Client: How does a binder cover exposed, oily methionines while also satisfying the backbone groups and charged side chains around them? That is the problem on this HPr domain-containing protein from the PVC group.

The target sequence: MEWVVGAGELSRELKVINEYGIHARPAALIVKEAGRFTADIYLEKDGNKVSCKSIMGLMTVEGFPGSQVRVSALGADAEAALDALEALFAAKFHES

The starting minibinder, 66 residues: QNRIEKFYEKYGIDRDNPELVEVADRMDSIDMQMNEGNYKSEEEREELLDELEEALEEFDELMKQQ

The two are predicted to dock like this:
């Protein structure tokens, strides 16, 4: 049976490498960056999937230092959105 | 859904601390306005983002005092 990929959702596993993890300031940076794109963008950990465009959602995710999260996007600019978020994670949200 | 309650639980917000409760409610209100499109222009969205950043700074400061 041939496997048919649905709606073109893209995803990446990203590691939280900043000292304090995804707290208020990283969450705000994610919201600001995600808002540049029209794609639906999500962050998921331990079955908790939240919109990267929602500060309250992001602050409920347990993105501890050293943990991995799945970031996914669906839309015309999904790949660009994921590239931007991956860069933000790699830059440690401009923190230590 | 009970986002605000999950937020309170995660951050250990003292519900008898009116300053923390007020700033958490303000953050939630701004979040809802941005996600429900309760703004007419990109300029208004930028204003909401500025208000959010101010609320987050206040939240961080209050958490240091708790």
């Amino acid at each position: 049976m041939e496997w048919v990929v649905g709606a073109g959702e893209l995803s990446r596993e990203l590691k939280v490498i900043n000292e304090y993890g995804i707290h208020a300031r990283p969450a705000a940076l994610i919201v600001k960056e995600a808002g540049r794109f029209t794609a639906d963008i999500y962050l998921e950990k331990d079955g908790n999937k939240v919109s990267c465009k929602s500060i309250m959602g992001l602050m409920t995710v347990e993105g501890f230092p050293g943990s991995q999260v799945r970031v996914s996007a669906l839309g015309a600019d999904a790949e660009a959105a994921l590239d931007a978020l991956e860069a933000l994670f790699a830059a440690k949200f401009h923190e230590s | 859904q009970n986002r605000i309650e999950k937020f309170y639980e995660k951050y250990g917000i003292d519900r008898d601390n009116p300053e923390l409760v007020e700033v958490a409610d303000r953050m939630d209100s701004i979040d809802m306005q941005m996600n429900e499109g309760n703004y007419k222009s990109e300029e208004e969205r930028e204003e909401l983002l500025d208000e959010l950043e101010e609320a987050l700074e206040e939240f961080d400061e209050l958490m240091k005092q708790q």

Consultant: Every structure and effect here comes from a computed assessment of the interface, and nothing is measured. Each mutant is compared with the reference, the best design so far.

Client: Binder D28, in helix 2, lies against target M56. True or false: D28->L would boost affinity.

Consultant: False; predicted affinity stays about level, and the reference stands. Leucine only grazes M56, so its greasier side chain probably buries little extra surface.

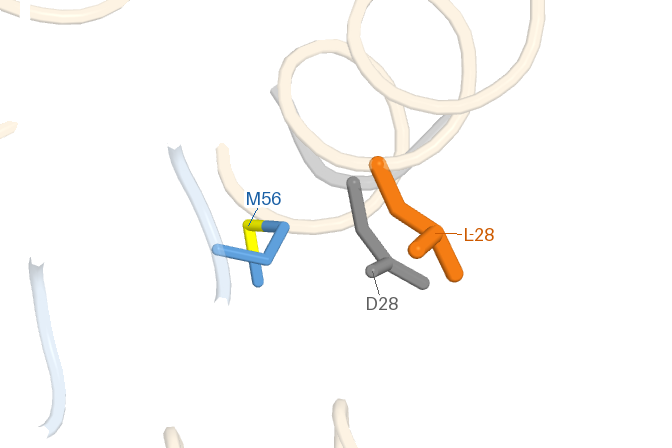
D28->L beside target M56, with the old side chain gray, the new one orange and the target blue. These views use one predicted model apiece and draw its polar contacts as dashes; the text counts only contacts that most of the models share.

Client: Binder Y11, in helix 1, rests on target M59 and hydrogen-bonds to its backbone. Does binding survive Y11->Q intact?

Consultant: Yes, and it is predicted to improve, making this the reference. Glutamine keeps the hydrogen bond without the packing. Binder K10 trades its backbone bonds for a salt bridge to target E62, and binder K6 reaches target N48 and T60, so the benefit may come through these neighbors.

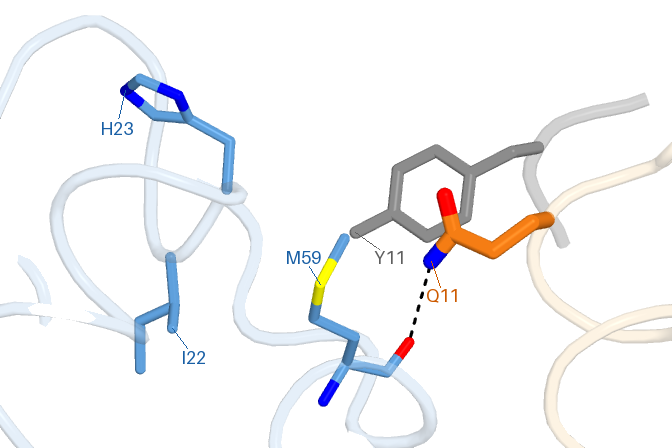
Y11->Q with target I22, H23 and M59.

Client: Binder D31, in helix 2, hydrogen-bonds to target S54 and the backbone of I55 and M56. What would you anticipate from D31->E?

Consultant: A large predicted decline. Glutamate keeps those bonds, but it stops packing against I55, and binder N35 loses its bond to the target K53 backbone. Fitting the extra methylene may push helix 2 out of position.

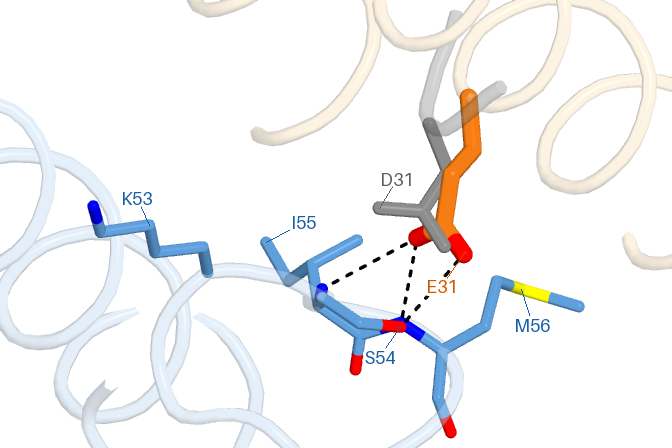
D31->E with target K53, S54, I55 and M56.

Client: Binder F59, in helix 3, leans on target M59. True or false: F59->G would raise affinity.

Consultant: False; computed affinity drops sharply. Glycine makes no lasting contact with the target. Removing the ring probably leaves a hole beside the methionine, and glycine may also loosen the helix.

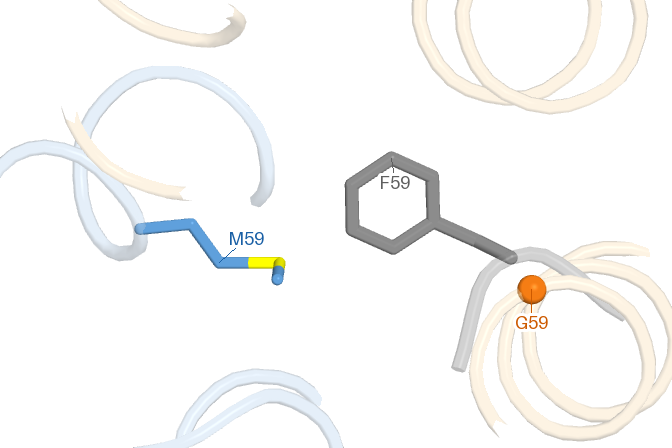
F59->G beside target M59.

Client: Back to binder D31 and its bonds to target S54, I55 and M56. Does binding survive D31->T?

Consultant: No, it is predicted to weaken greatly. No reliable bound arrangement emerges, so there are no new contacts to read. A neutral, branched threonine presumably cannot replace a carboxylate that caps the start of a target helix.

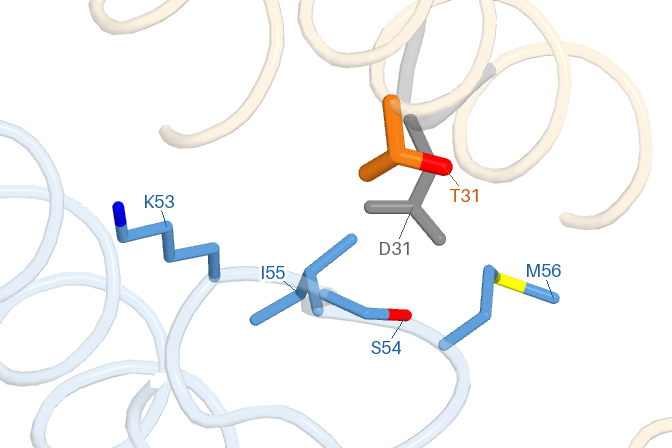
D31->T laid onto the earlier design's pose, with target K53, S54, I55 and M56.

Client: Binder L56, in helix 3, touches target A24, A28, I55 and M59. What would you expect from L56->A?

Consultant: A large predicted improvement, and this mutant becomes the reference. Alanine touches only A24, but binder E57 gains a salt bridge to target R25, and binder L52 reaches target V31. The smaller side chain probably lets helix 3 settle against the target.

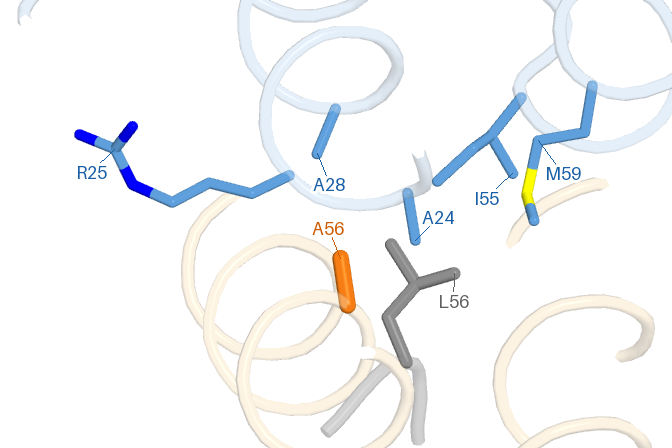
L56->A with target A24, R25, A28, I55 and M59.

Client: Binder R3, in helix 1, now has no stable partner on the target. True or false: R3->N would boost affinity.

Consultant: False; modelled affinity hardly moves, so arginine stays. Asparagine and binder I4 both meet target M56, but extra contact at this end of the helix seems to add little.

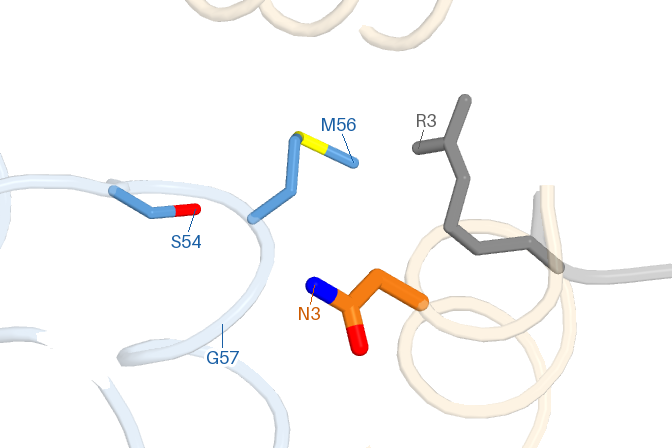
R3->N with target S54, M56 and G57, the old binder laid onto the new pose.

Client: In helix 3, binder R45 bonds to the target G35 backbone, and binder L52 nestles among target A28, V31 and I55. Does binding survive R45->S + L52->F?

Consultant: No, predicted binding weakens severely. Serine only brushes target K32, phenylalanine exchanges V31 for target A24, and the binder shifts, losing the backbone bonds made by its Q11 and N35. Either ring bulk or the lost arginine anchor could be responsible.

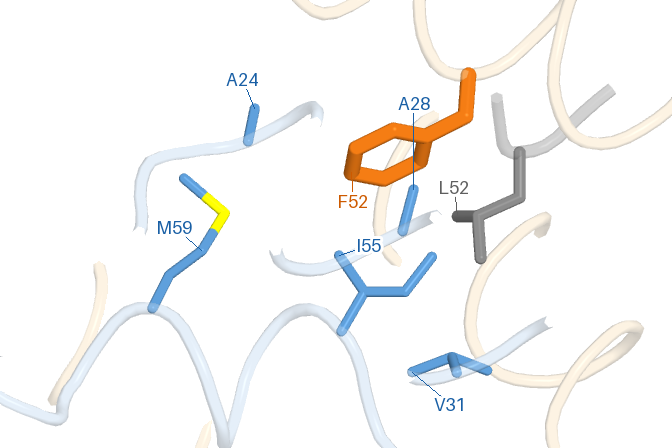
L52->F with target A24, A28, V31, I55 and M59.

Client: Binder D28 still lies against target M56. What would you anticipate from D28->L on this reference?

Consultant: Essentially no change in predicted binding, so it is not kept. Leucine now does sit against M56, while binder D31 loses its packing there, and the two effects may cancel.

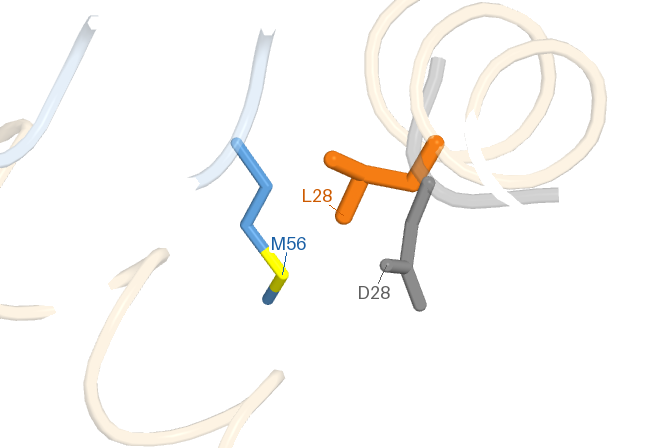
D28->L next to target M56.

Client: Binder Q11 touches target M59 and bonds to its backbone, while binder M34, in helix 2, grazes target V31. True or false: Q11->Y + M34->L would raise affinity.

Consultant: True, predicted affinity goes up, and both changes enter the reference. Each new residue makes much the same contacts as the old, and binder R3 regains target M56. That hardly explains the gain, and neither change can be credited alone, particularly as glutamine beats tyrosine in the starting design.

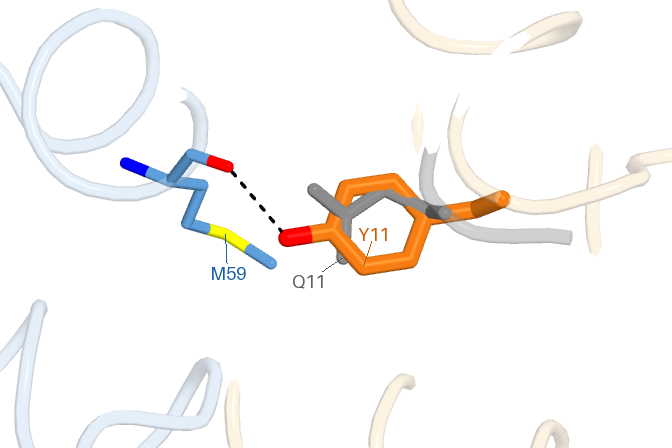
Q11->Y beside target M59.

Client: Binder D60, in helix 3, hydrogen-bonds to target H23 and the backbone of A24 and R25. Does binding survive D60->E intact?

Consultant: No, it is computed to be far weaker. Glutamate loses the R25 bond, and binder D50 and E53 lose their salt bridges to target K32. Aspartate appears to cap this target helix too, at a distance that suits the shorter acid.

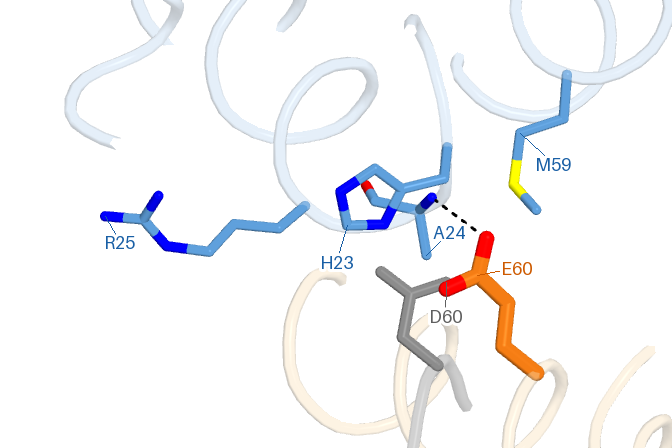
D60->E with target H23, A24, R25 and M59.

Client: Binder R45 still holds target G35, and binder L52 contacts target A28, V31 and I55. What would you expect from R45->A + L52->F?

Consultant: A steep predicted decline. Alanine scarcely reaches target K32, and the binder shifts as the ring moves onto target A24, I55, M56 and M59. Phenylalanine may be too big for leucine's place, but both mutants carrying it also lose R45, so the cause stays open.

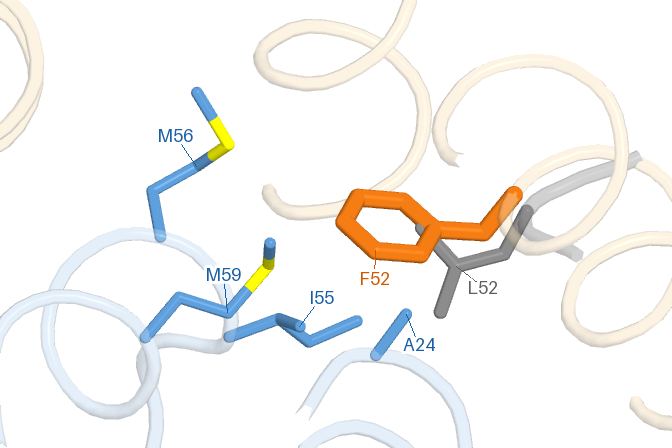
L52->F with target A24, I55, M56 and M59, the old binder laid onto the new pose.

Client: Take binder D60 again, bonded to target H23, A24 and R25. True or false: D60->W would boost affinity.

Consultant: False; predicted affinity falls a long way. Tryptophan lies against target Y20 and H23 but makes none of the hydrogen bonds. Aromatic surface seems a poor substitute for a well-placed carboxylate.

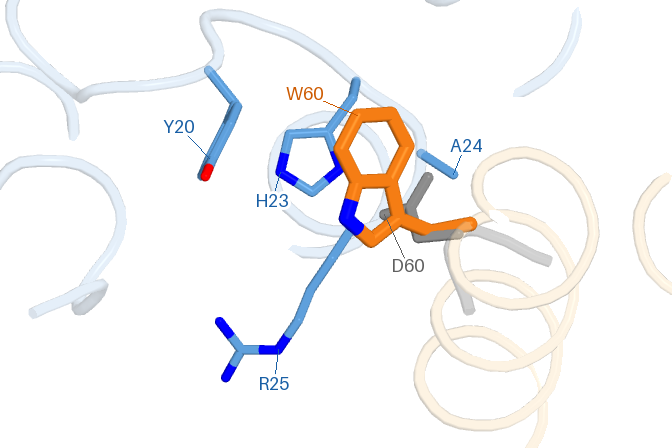
D60->W with target Y20, H23, A24 and R25.

Client: In helix 2, binder D31 bonds to target S54 and I55, and binder N35 to the target K53 backbone. Does binding survive D31->V + N35->K?

Consultant: No, modelled binding is much weaker. Valine merely touches I55, and lysine finds no steady partner. Losing the hydrogen bonds at both positions is the likely cost, though their shares cannot be separated.

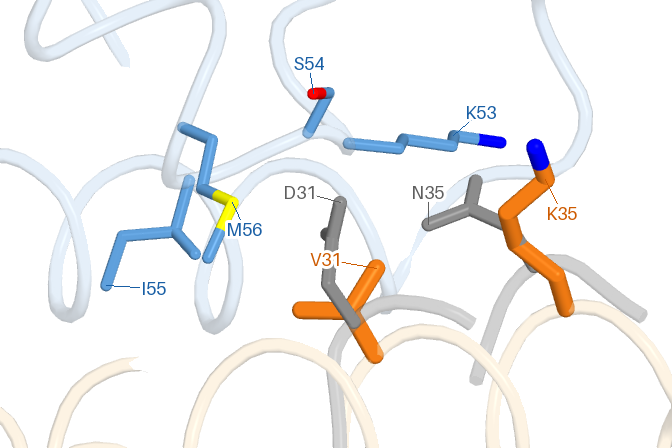
D31->V + N35->K with target K53, S54, I55 and M56.

Client: Binder F7, in helix 1, covers target M56 and M59, and binder N35 holds the target K53 backbone. What would you anticipate from F7->D + N35->Q?

Consultant: A predicted decline. Aspartate makes no stable contact, glutamine only skims target K53 and S54, and binder Y11 loses its bond to target M59. Both lost nonpolar cover and lost hydrogen bonds could contribute.

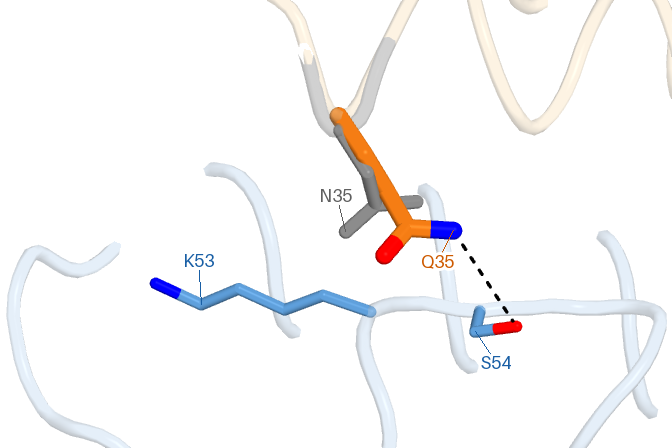
N35->Q with target K53 and S54.

Client: Binder L34, in helix 2, just reaches target V31. True or false: L34->F would raise affinity.

Consultant: False; predicted affinity stays about level, and leucine remains. The ring makes fuller contact with V31, which suggests there is room for bulk here but little reward for it.

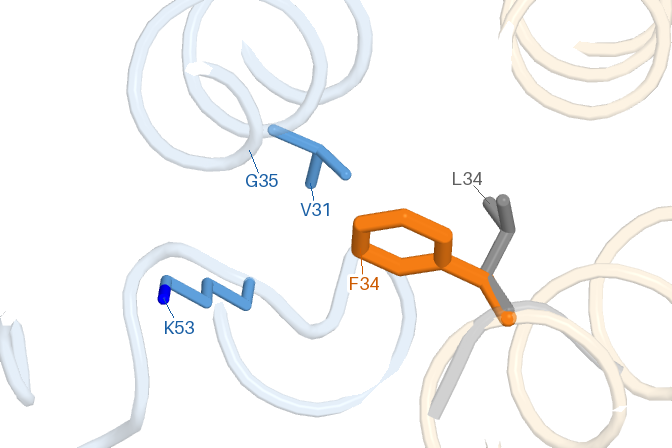
L34->F with target V31, G35 and K53.

Client: Consider again binder F7 on target M56 and M59, and binder N35 at target K53. Does binding survive F7->R + N35->E?

Consultant: No, it is expected to weaken greatly. Arginine only brushes target M56 and G57, and glutamate holds nothing steadily. A charge probably suits the methionines poorly, and glutamate lacks asparagine's hydrogen-bond donor, but neither change is tested alone.

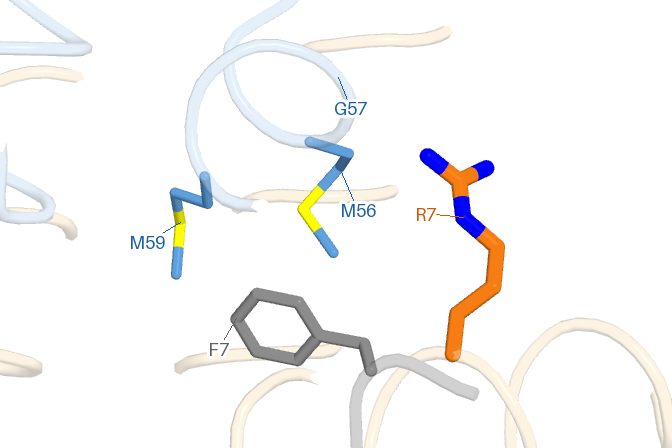
F7->R with target M56, G57 and M59.

Client: In helix 3, binder E53 touches target L29 and pairs with target K32, while binder D60 bonds to target H23, A24 and R25. What would you expect from E53->D + D60->L?

Consultant: A large predicted decline. The shorter acid loses K32 and hardly reaches target A28, while leucine touches A24 without hydrogen bonds. Binder D50 also loses its bridge to K32. Helix 3 probably suffers from losing polar anchors, in unknown proportions.

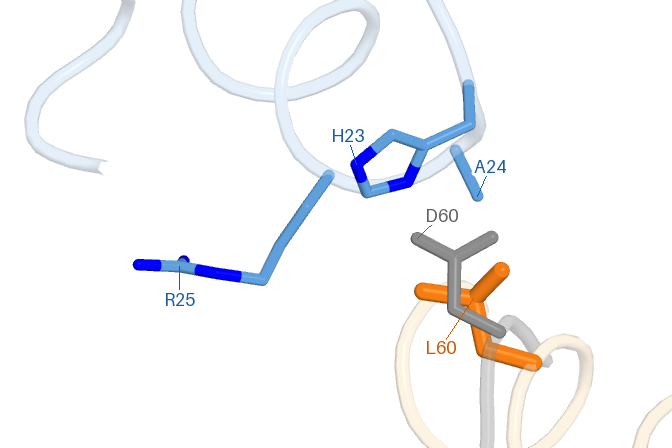
D60->L with target H23, A24 and R25.

Client: Which design comes out best overall?

Consultant: The one carrying M34->L + L56->A, with binder position 11 back at tyrosine. It is predicted to bind far better than the start, and its interface is modelled with confidence.

Its sequence: QNRIEKFYEKYGIDRDNPELVEVADRMDSIDMQLNEGNYKSEEEREELLDELEEAAEEFDELMKQQ

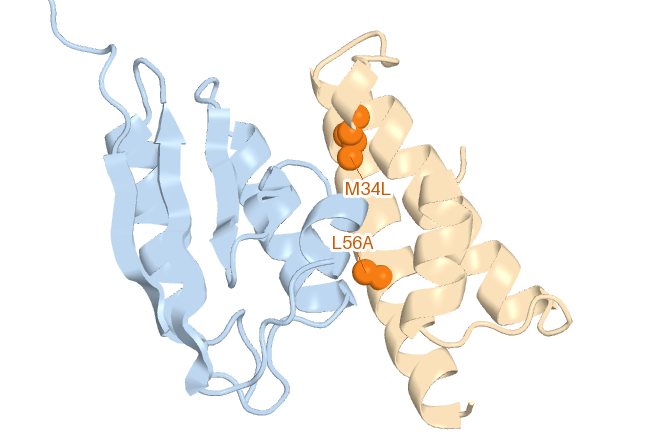
The whole final complex, target pale blue and binder pale orange, with side chains that differ from the start as orange spheres.

Client: So what does this target want from a binder?

Consultant: The predictions favor aspartates at binder positions 31 and 60, each at the start of a target helix, one by S54 and I55, the other by H23, A24 and R25. Every replacement tried, even glutamate, fares far worse. They also favor a small alanine at binder 56, facing target A24, and phenylalanine at binder 59 against target M59. In the best design, binder D50, E53 and E57 pair with target K32 and R25.

Paired changes suggest, less firmly, keeping binder F7 over the methionines, L52 in its nonpolar niche, and N35 and R45 on the target backbone. Binder positions 3, 28 and 34 tolerate the alternatives tried, and either tyrosine or glutamine at 11 can bond to the target backbone. The predictions argue against disturbing the aspartates, crowding binder 56 or stripping the ring from binder 59.